Designing a minibinder for RTX toxin-activating lysine-acyltransferase

The target is RTX toxin-activating lysine-acyltransferase: MTSRQLDKKITFAMLGEATALMAESPLHKDRSISDIGGLILPPLMLGQLRIWRRGGLPVALATWAWLDEATENAVLHQDHLPDPDQWNSGENPVVIDFIAPFGDGFQTARDLKRSIFPDRALRSVRRDGKGHVLRIVQHPGRDHLGRPVKARAYAS

The starting minibinder is: DDDDDDEEELRRLLELDGGPTDEEIEAIIAKAKKLGYDDELLEEMYFALLLAEDGKTTYESFEEFIDN

Structure prediction before any mutation:
């Protein structure tokens, strides 16, 4: 088996795990196959997706994008998702999906922060089942220039 | 006495079925602070509660989290 063939097998396996987790999520279970292509495939192919497992079974999923200012504004304030070619457009990290339907949210969030964003400020959104932004959160840290960024909560 | 009431209230607040509201998050963090959890743990709790979309939380899952 070539390295390229192994990478494809790993990619398909992770797509299956991500889809299974979405199926257990009240907010994601009714999304279309097209939505999987837009929400999961781009971050998966970029390595901007992580699956947490217990006993070899998937229990949580996070995806994130690195956005330029214009794309970030659209994602946070205009009910947009990044276009497939925009998931790595800039320097501003945004958690797009965070799915932990079995009670693993505390451990998963800790590991996400410690492993992927230990010093970086980042933003996250909560969406309803139709994709509308319900809530925007700015988490404290430093931006890509090392400048401090304060916590902010945006009520929806 | 007061600590028992605060602990029981935190236990009740952490039984969430879905993403918490801002008011629920504030109550959880305030109660945990009153119980003496350190600032680093409170920041981690705040981060996790703000990220939660449709996950469940329980006091048991919180206890596992603080033990690790």
């Amino acid at each position: 088996m070539t390295s390229r063939q192994l990478d494809k097998k790993i990619t398909f396996a992770m797509l299956g795990e991500a889809t299974a987790l979405m199926a257990e999520s009240p907010l994601h279970k009714d999304r279309s196959i097209s939505d999987i292509g837009g929400l999961i495939l781009p971050p998966l192919m970029l390595g901007q997706l992580r699956i947490w497992r217990r006993g070899g079974l998937p229990v949580a999923l996070a995806t994130w994008a690195w956005l330029d200012e214009a794309t970030e504004n659209a994602v946070l304030h205009q009910d947009h998702l990044p276009d497939p070619d925009q998931w790595n457009s800039g320097e501003n990290p945004v958690v797009i999906d965070f799915i932990a339907p079995f009670g693993d949210g505390f451990q998963t969030a800790r590991d996400l922060k410690r492993s992927i964003f230990p010093d970086r400020a980042l933003r996250s959104v909560r969406r309803d089942g139709k994709g509308h932004v319900l809530r925007i959160v700015q988490h404290p840290g430093r931006d890509h220039l090392g400048r401090p960024v304060k916590a902010r909560a945006y009520a929806s | 006495d007061d600590d028992d009431d605060d602990e029981e209230e935190l236990r009740r607040l952490l039984e969430l079925d879905g993403g918490p509201t801002d008011e629920e998050i504030e109550a959880i963090i305030a109660k945990a602070k009153k119980l003496g959890y350190d600032d680093e743990l409170l920041e981690e709790m705040y981060f996790a509660l703000l990220l939660a979309e449709d996950g469940k939380t329980t006091y048991e899952s919180f206890e596992e989290f603080i033990d690790n």

All structures and binding effects described here, however plausible, are computed predictions rather than measurements.

Do the binder replacements L41F and L50Q favour binding or disfavour it? Neither, it seems: predicted binding is about the same. Both sit in helix 3, where position 41 only grazes target R110 with either side chain, and Q50 rests against target V137 and H139 as the leucine does. The binder shifts and trades some contacts for others, and the starting sequence remains the working design.

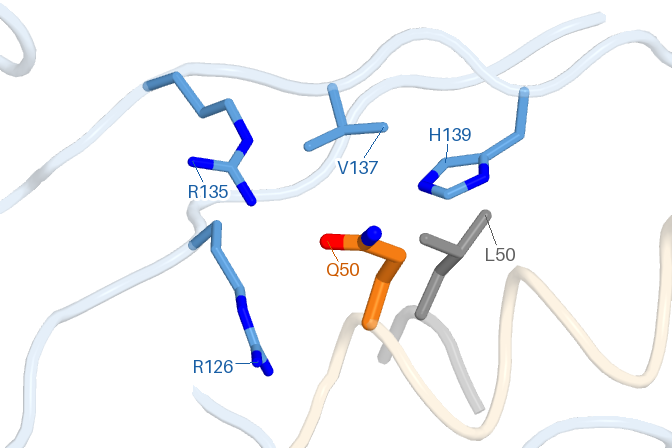
L50Q is shown near target R126, R135, V137 and H139, with the old side chain gray, the new one orange and target residues blue. Dashes in these pictures mark polar contacts in a single prediction; a bond that most other predictions lack is treated as absent in the text.

If I introduce P20D, E44D and F47L, does binding go down? Yes, it is predicted to drop. Loop position 20 loses its backbone hydrogen bonds to target R126 and R135. In helix 3, D44 loses the salt bridges to target R110 and R114, perhaps because aspartate is too short, while L47 keeps target H139 but exchanges A109 and K113 for P140. The blame cannot be divided, and the set is dropped.

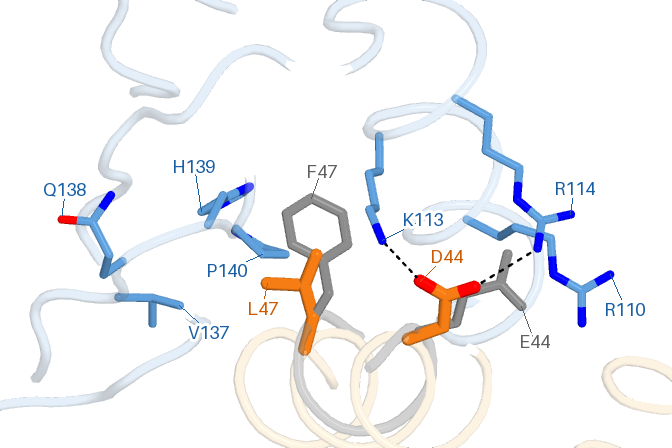
F47L and E44D are shown with target R110, K113, R114, H139 and P140.

In which direction do G19R and E53Q shift affinity for the target? Downward; modelled affinity falls sharply, and the working design stands. Of these two loop residues, R19 finds no steady partner, and Q53 merely brushes target V125, R126 and R127, whereas E53 lies against R126. Removing a negative charge near target D97 might seem helpful, but the binder shifts, and its D22 swaps a salt bridge with target R135 for one with R126.

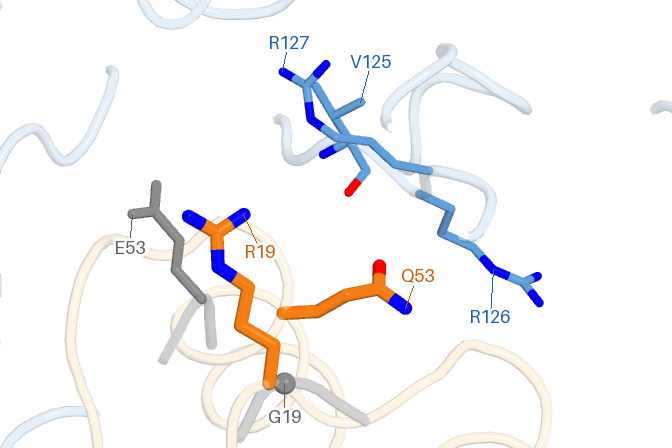
E53Q and G19R appear with target V125, R126 and R127, the old binder laid onto the new pose.

Do I25L, L51A and F62A hurt binding to the target? Yes, predicted binding suffers badly, and the set is discarded. No reliable bound structure emerges, so only the old contacts offer clues. Binder I25 in helix 2 hardly reaches the target, but L51 in helix 3 meets target V95, F98 and A109, and F62 in helix 4 meets target F106. Trimming both to alanine plausibly removes too much nonpolar contact.

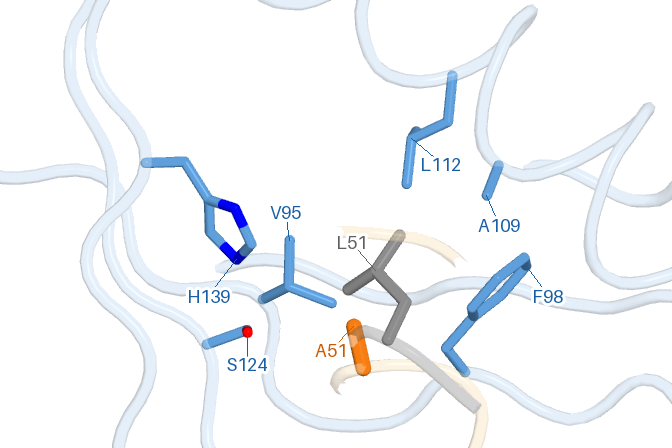
L51A is shown among target V95, F98, A109, L112, S124 and H139.

Would the variant with A52D and F65Q be a stronger or a weaker candidate? Weaker, by prediction, so it is set aside. Loop position 52 loses a backbone hydrogen bond to target R126 and puts a charge against target F98. In helix 4, Q65 keeps the backbone hydrogen bond to target R110 but offers an amide to target F106. Both aromatic rings probably prefer nonpolar neighbours.

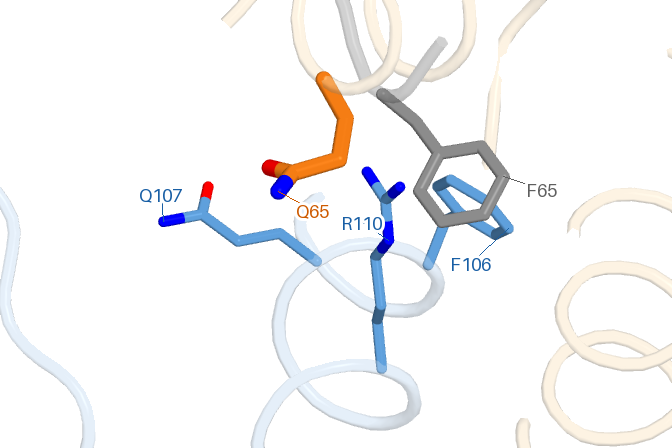
F65Q is shown beside target F106, Q107 and R110.

Do G19R, L51T and T57F favour binding or disfavour it? They strongly favour it in the prediction, and all three enter the working design. Loop residue R19, though close to the positive target R126, now hydrogen-bonds to the backbone of R127 and touches D128. In helix 3, T51 retains target V95 and F98 and adds a hydrogen bond to S124, so its methyl and hydroxyl seem to suit this partly polar site. Loop residue F57 covers target G105 as well as F106. Any of the three may contribute.

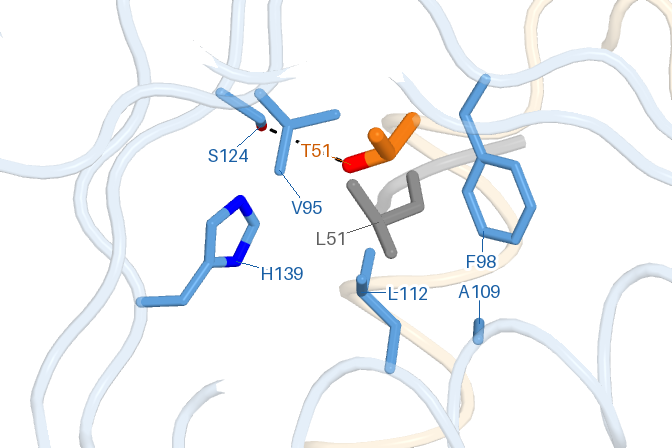
L51T is shown among target V95, F98, A109 and S124.

If I now introduce T51P and N68E, does binding go down? Yes, a large drop is predicted, and neither is kept. At the binder's tail, E68 gains a salt bridge to target R110. P51, however, loses target V95 and the hydrogen bond to S124. Proline has neither a hydroxyl nor a backbone NH, and may also strain the end of helix 3.

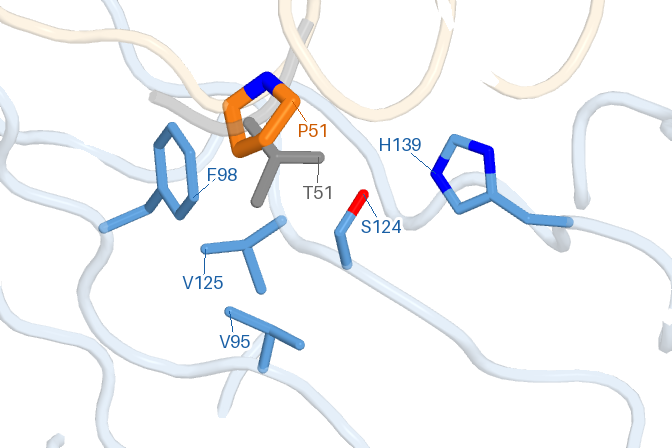
T51P is shown with target V95, F98 and S124.

Which way do L14T, D54Q and F57M move affinity? Downward; it is expected to fall, so the working design stays. In helix 1, T14 lets go of target F106. In the loop, Q54 leaves target S25 and P26 to hydrogen-bond with the backbone of G105, while M57 touches target F106 but no longer G105. Thinner nonpolar cover around F106 is one possible cause.

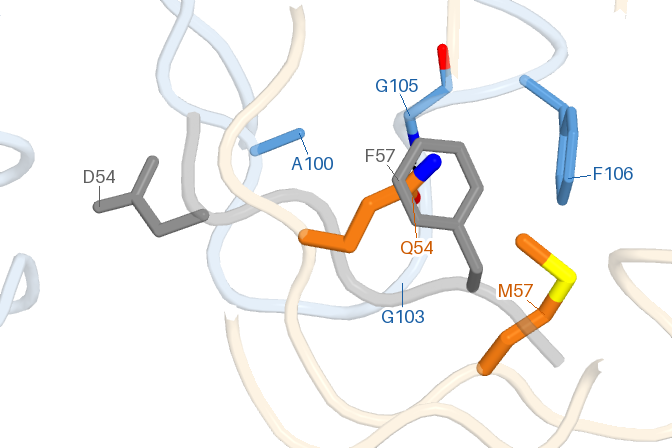
D54Q and F57M appear with target A100, G103, G105 and F106, the old binder laid onto the new pose.

Is binding hurt by F47D and E53G? Yes, modelled binding suffers, and both are dropped. Binder F47 nestles among target A109, L112, K113, L122 and H139, whereas D47 keeps only L122 and a hydrogen bond to H139, suggesting that a small charged group fills this largely nonpolar site poorly. G53 gives up the glutamate's hydrogen bond to target H28, its salt bridge to R127 and its backbone pairing with F98.

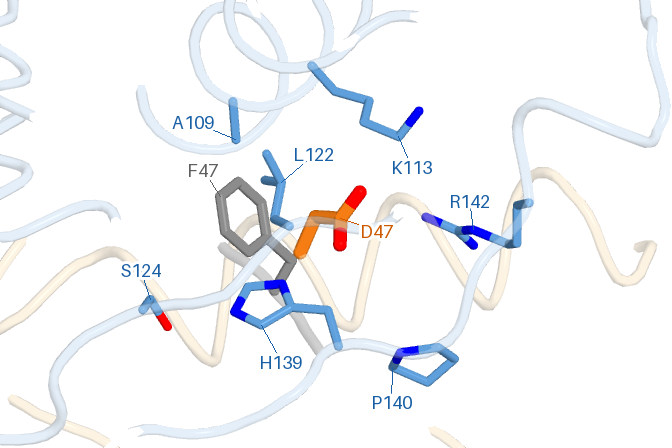
F47D is shown with target A109, K113, L122 and H139.

Would R19N with P20D make a stronger or a weaker candidate? Weaker, the prediction suggests, and the pair is not retained. D20 gains a salt bridge to target R126, but binder D22 loses its own, so this looks like an exchange of partners. Meanwhile the shorter N19 loses the arginine's contacts with target R127 and D128, which may loosen this loop's hold.

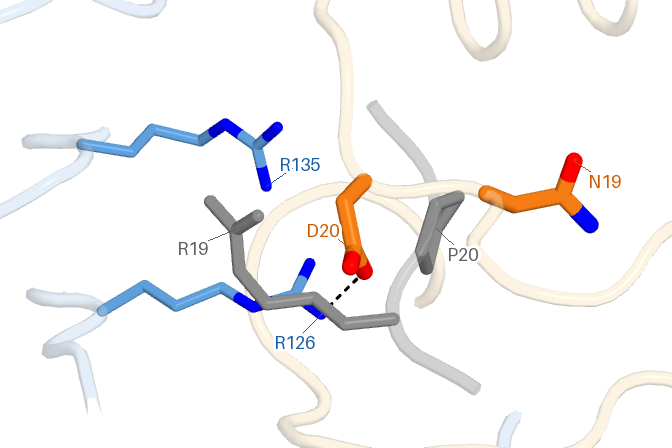
R19N and P20D appear with target R126 and R135, the old binder laid onto the new pose.

Do E40Q, G55F and F62D favour binding or disfavour it? They are computed to disfavour it heavily, and none carries forward. Q40 in helix 3 forfeits the salt bridge to target R114, while loop residue F55 reaches target G105. D62 pairs with target R110 but leaves F106, and binder F65 loses that ring too. The new contacts apparently cannot repay the lost aromatic packing and charge pairing.

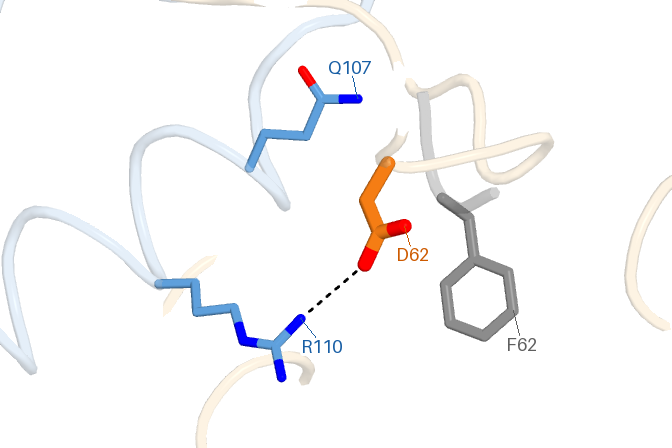
F62D appears with target Q107 and R110, the old binder laid onto the new pose.

If I combine F47D, T51K and E53G, does binding go down? Yes, predicted binding plunges, and the working design is unchanged. The variant has no dependable bound structure. F47D and E53G are already unfavourable as a pair, so the further damage points to T51K, at least in this combination. A long, charged lysine probably fits badly where threonine meets target V95, F98 and S124.

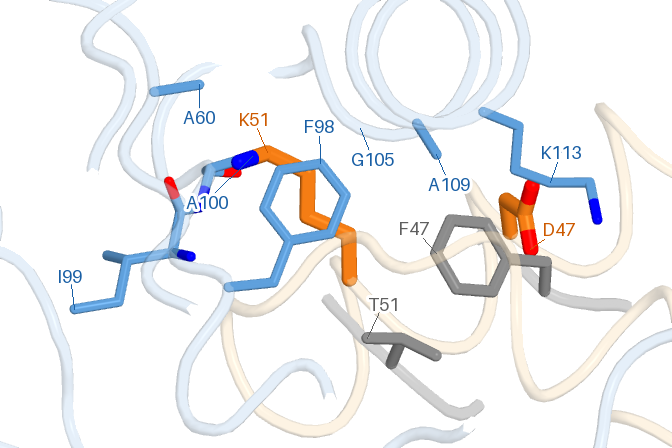
F47D and T51K appear with target F98, A100, A109 and K113, the variant laid onto the earlier design's pose.

In which direction do M45F, G55I and K56I shift affinity? Steeply downward, by prediction, so they are discarded. F45 in helix 3 still meets target F106, and loop residue I55 gains contact with target A100 and G105. I56 keeps target P101 but loses the backbone hydrogen bond to A100, and binder F57 loses target G105. The loop may be crowded, though these contacts do not explain so large a fall.

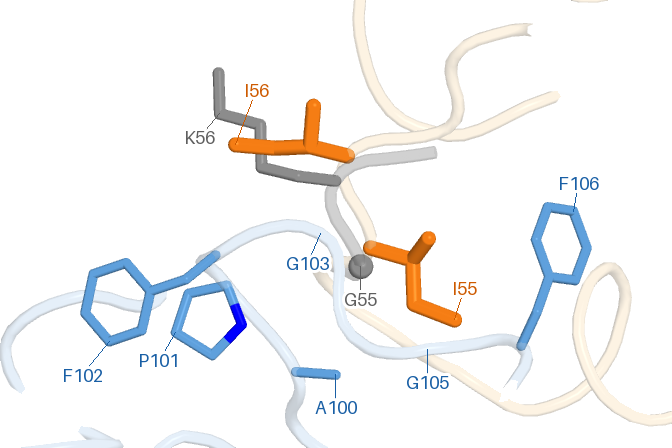
K56I and G55I are shown beside target A100, P101, G105 and F106.

Do F47L and D67N hurt binding to the target? No, they are predicted to help, and both join the working design. L47 touches the same target residues as the phenylalanine: A109, L112, K113, L122 and H139. Position 67 in helix 4 has no lasting contact either way. Elsewhere, binder R19 gains a hydrogen bond to the backbone of target D128, and binder E53 one to target S25, while other contacts lapse. Leucine may seat the helix better here, but its effect is not isolated, and it also belongs to an earlier losing set.

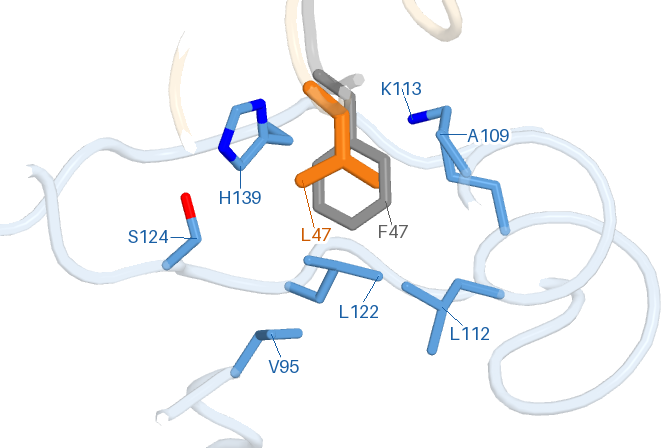
F47L is shown among target A109, L112, K113, L122 and H139.

Would a variant carrying E40K, E44F and F65G be stronger or weaker? Much weaker in predicted binding, so it is set aside. K40 loses the salt bridge to target R114, and F44 lies against target F106, A109 and R110 but cannot pair with the charges of R110 and R114. G65 retains only its backbone hydrogen bond to target R110. Losing both acids and the helix 4 ring probably outweighs the new packing.

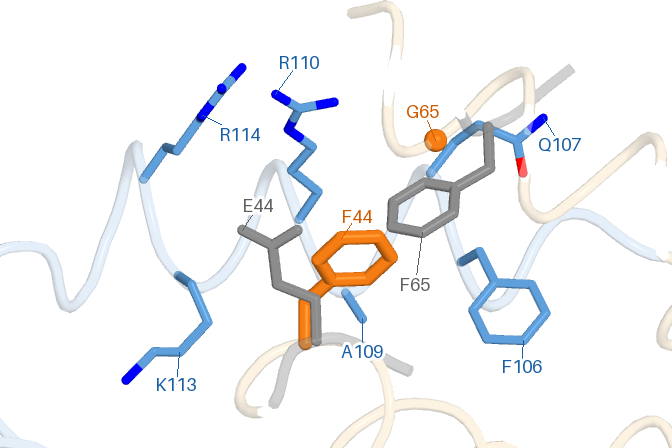
E44F and F65G are shown with target F106, A109, R110 and R114.

Do E44R, K56R and F57L favour binding or disfavour it? They are predicted to disfavour it greatly, and none is kept. The variant cannot be placed on the target with confidence, so any explanation is tentative. R44 would put a positive charge opposite target R110 and R114, and L57 would remove the ring covering target G105 and F106. K56R, beside target P101, is chemically milder.

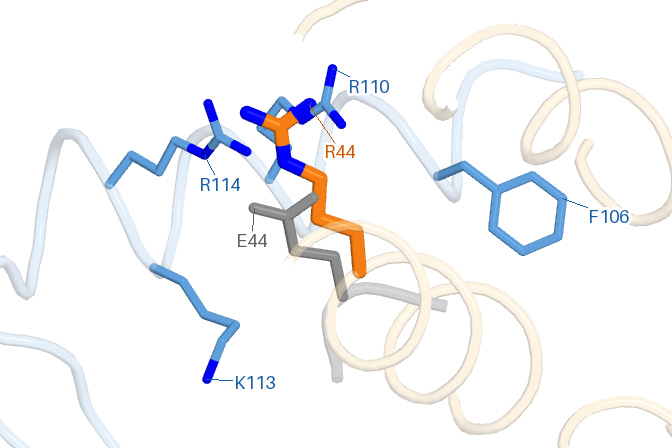
E44R appears with target F106, R110, K113 and R114, the variant laid onto the earlier design's pose.

If I introduce L47D and L49P, does binding go down? Yes, computed binding drops severely, and the working design stands. No trustworthy complex emerges. Aspartate would bring a charge to the site around target A109, L112 and L122, while proline replaces a leucine that touches target F106 and could kink helix 3.

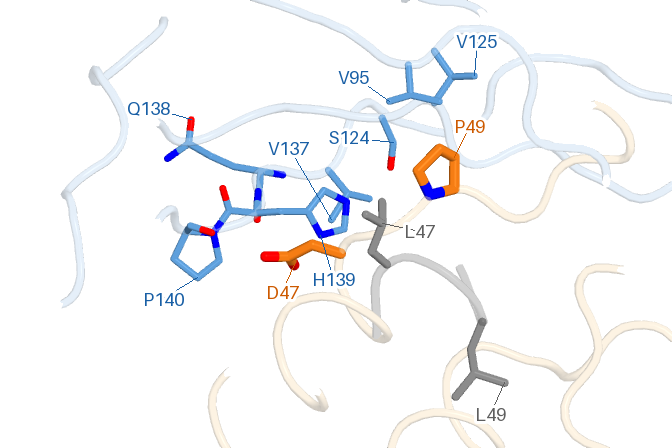
L47D and L49P appear with target V95, S124, V137 and H139, the variant laid onto the earlier design's pose.

Which way do L50I and T51F move affinity? Far downward, according to the prediction, so both are dropped. I50 preserves the leucine's contacts with target R126 and V137. F51 reaches target V95 but loses the hydrogen bond to S124, and binder E44 and L47 slip from target K113 and L112, respectively. The bulky ring may be nudging helix 3 out of place.

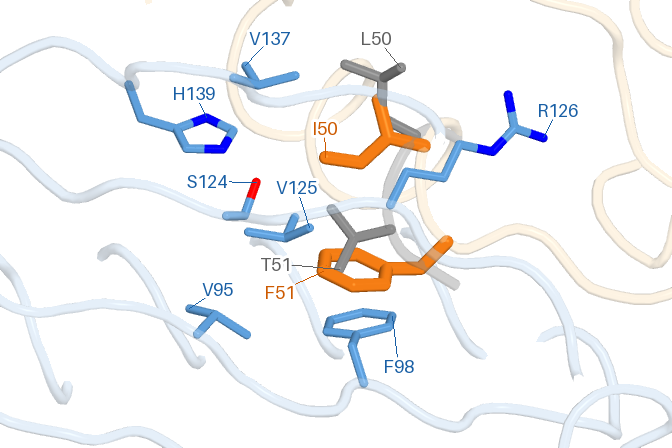
T51F and L50I are shown with target V95, F98, S124, R126 and V137.

Is binding hurt by T51V and A52V? Yes, it is expected to suffer, and neither is adopted. V51 adds contact with target V95, and V52 spreads from target F98 to A100 and G105. Yet valine, though close to threonine in shape, has no hydroxyl for target S124, and binder E40 loses its salt bridge to target R114. Extra nonpolar contact apparently does not cover these losses.

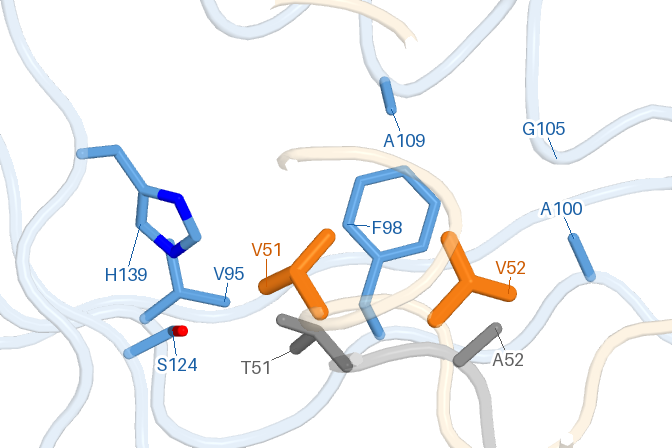
T51V and A52V are shown with target V95, F98, A100, G105 and S124.

The best design overall carries G19R, F47L, L51T, T57F and D67N. It has a confidently modelled interface and is predicted to bind far better than the start.

Its sequence is: DDDDDDEEELRRLLELDGRPTDEEIEAIIAKAKKLGYDDELLEEMYLALLTAEDGKFTYESFEEFINN

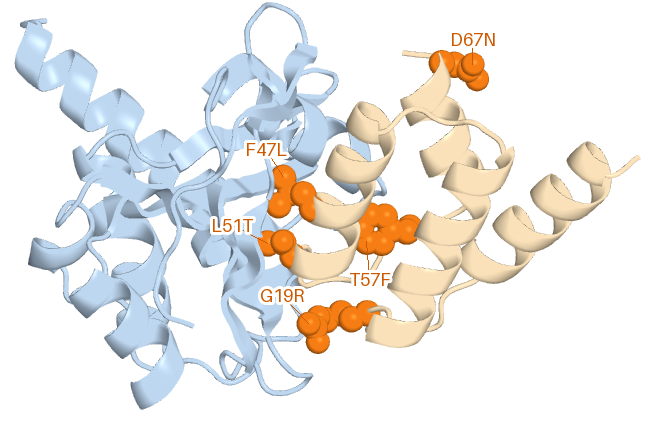
The whole final complex is shown with the target pale blue, the binder pale orange and the side chains that differ from the start as orange spheres.

Because the replacements come in groups, preferences at single positions are inferences. The predictions favour an interface built on binder helix 3, with glutamates at 40, 43 and 44 facing target R110, R114 and R142. They favour a nonpolar residue at 47, leucine in the best design, for the site around target A109, L112 and L122. At 51 they favour threonine, which can touch target F98 while hydrogen-bonding to S124.

Around target F106, the predictions favour a nonpolar collar of binder M45, A48 and L49 with phenylalanines at 57, 62 and 65. In the loops they favour long polar side chains: R19 for the backbone of target R127 and D128, and E53 for target S25 and H28. They argue against removing or reversing the charges at binder 40 and 44, placing aspartate at 47, stripping the rings from around target F106, enlarging loop positions 52 and 55, trading away the hydroxyl at 51, or putting proline in helix 3.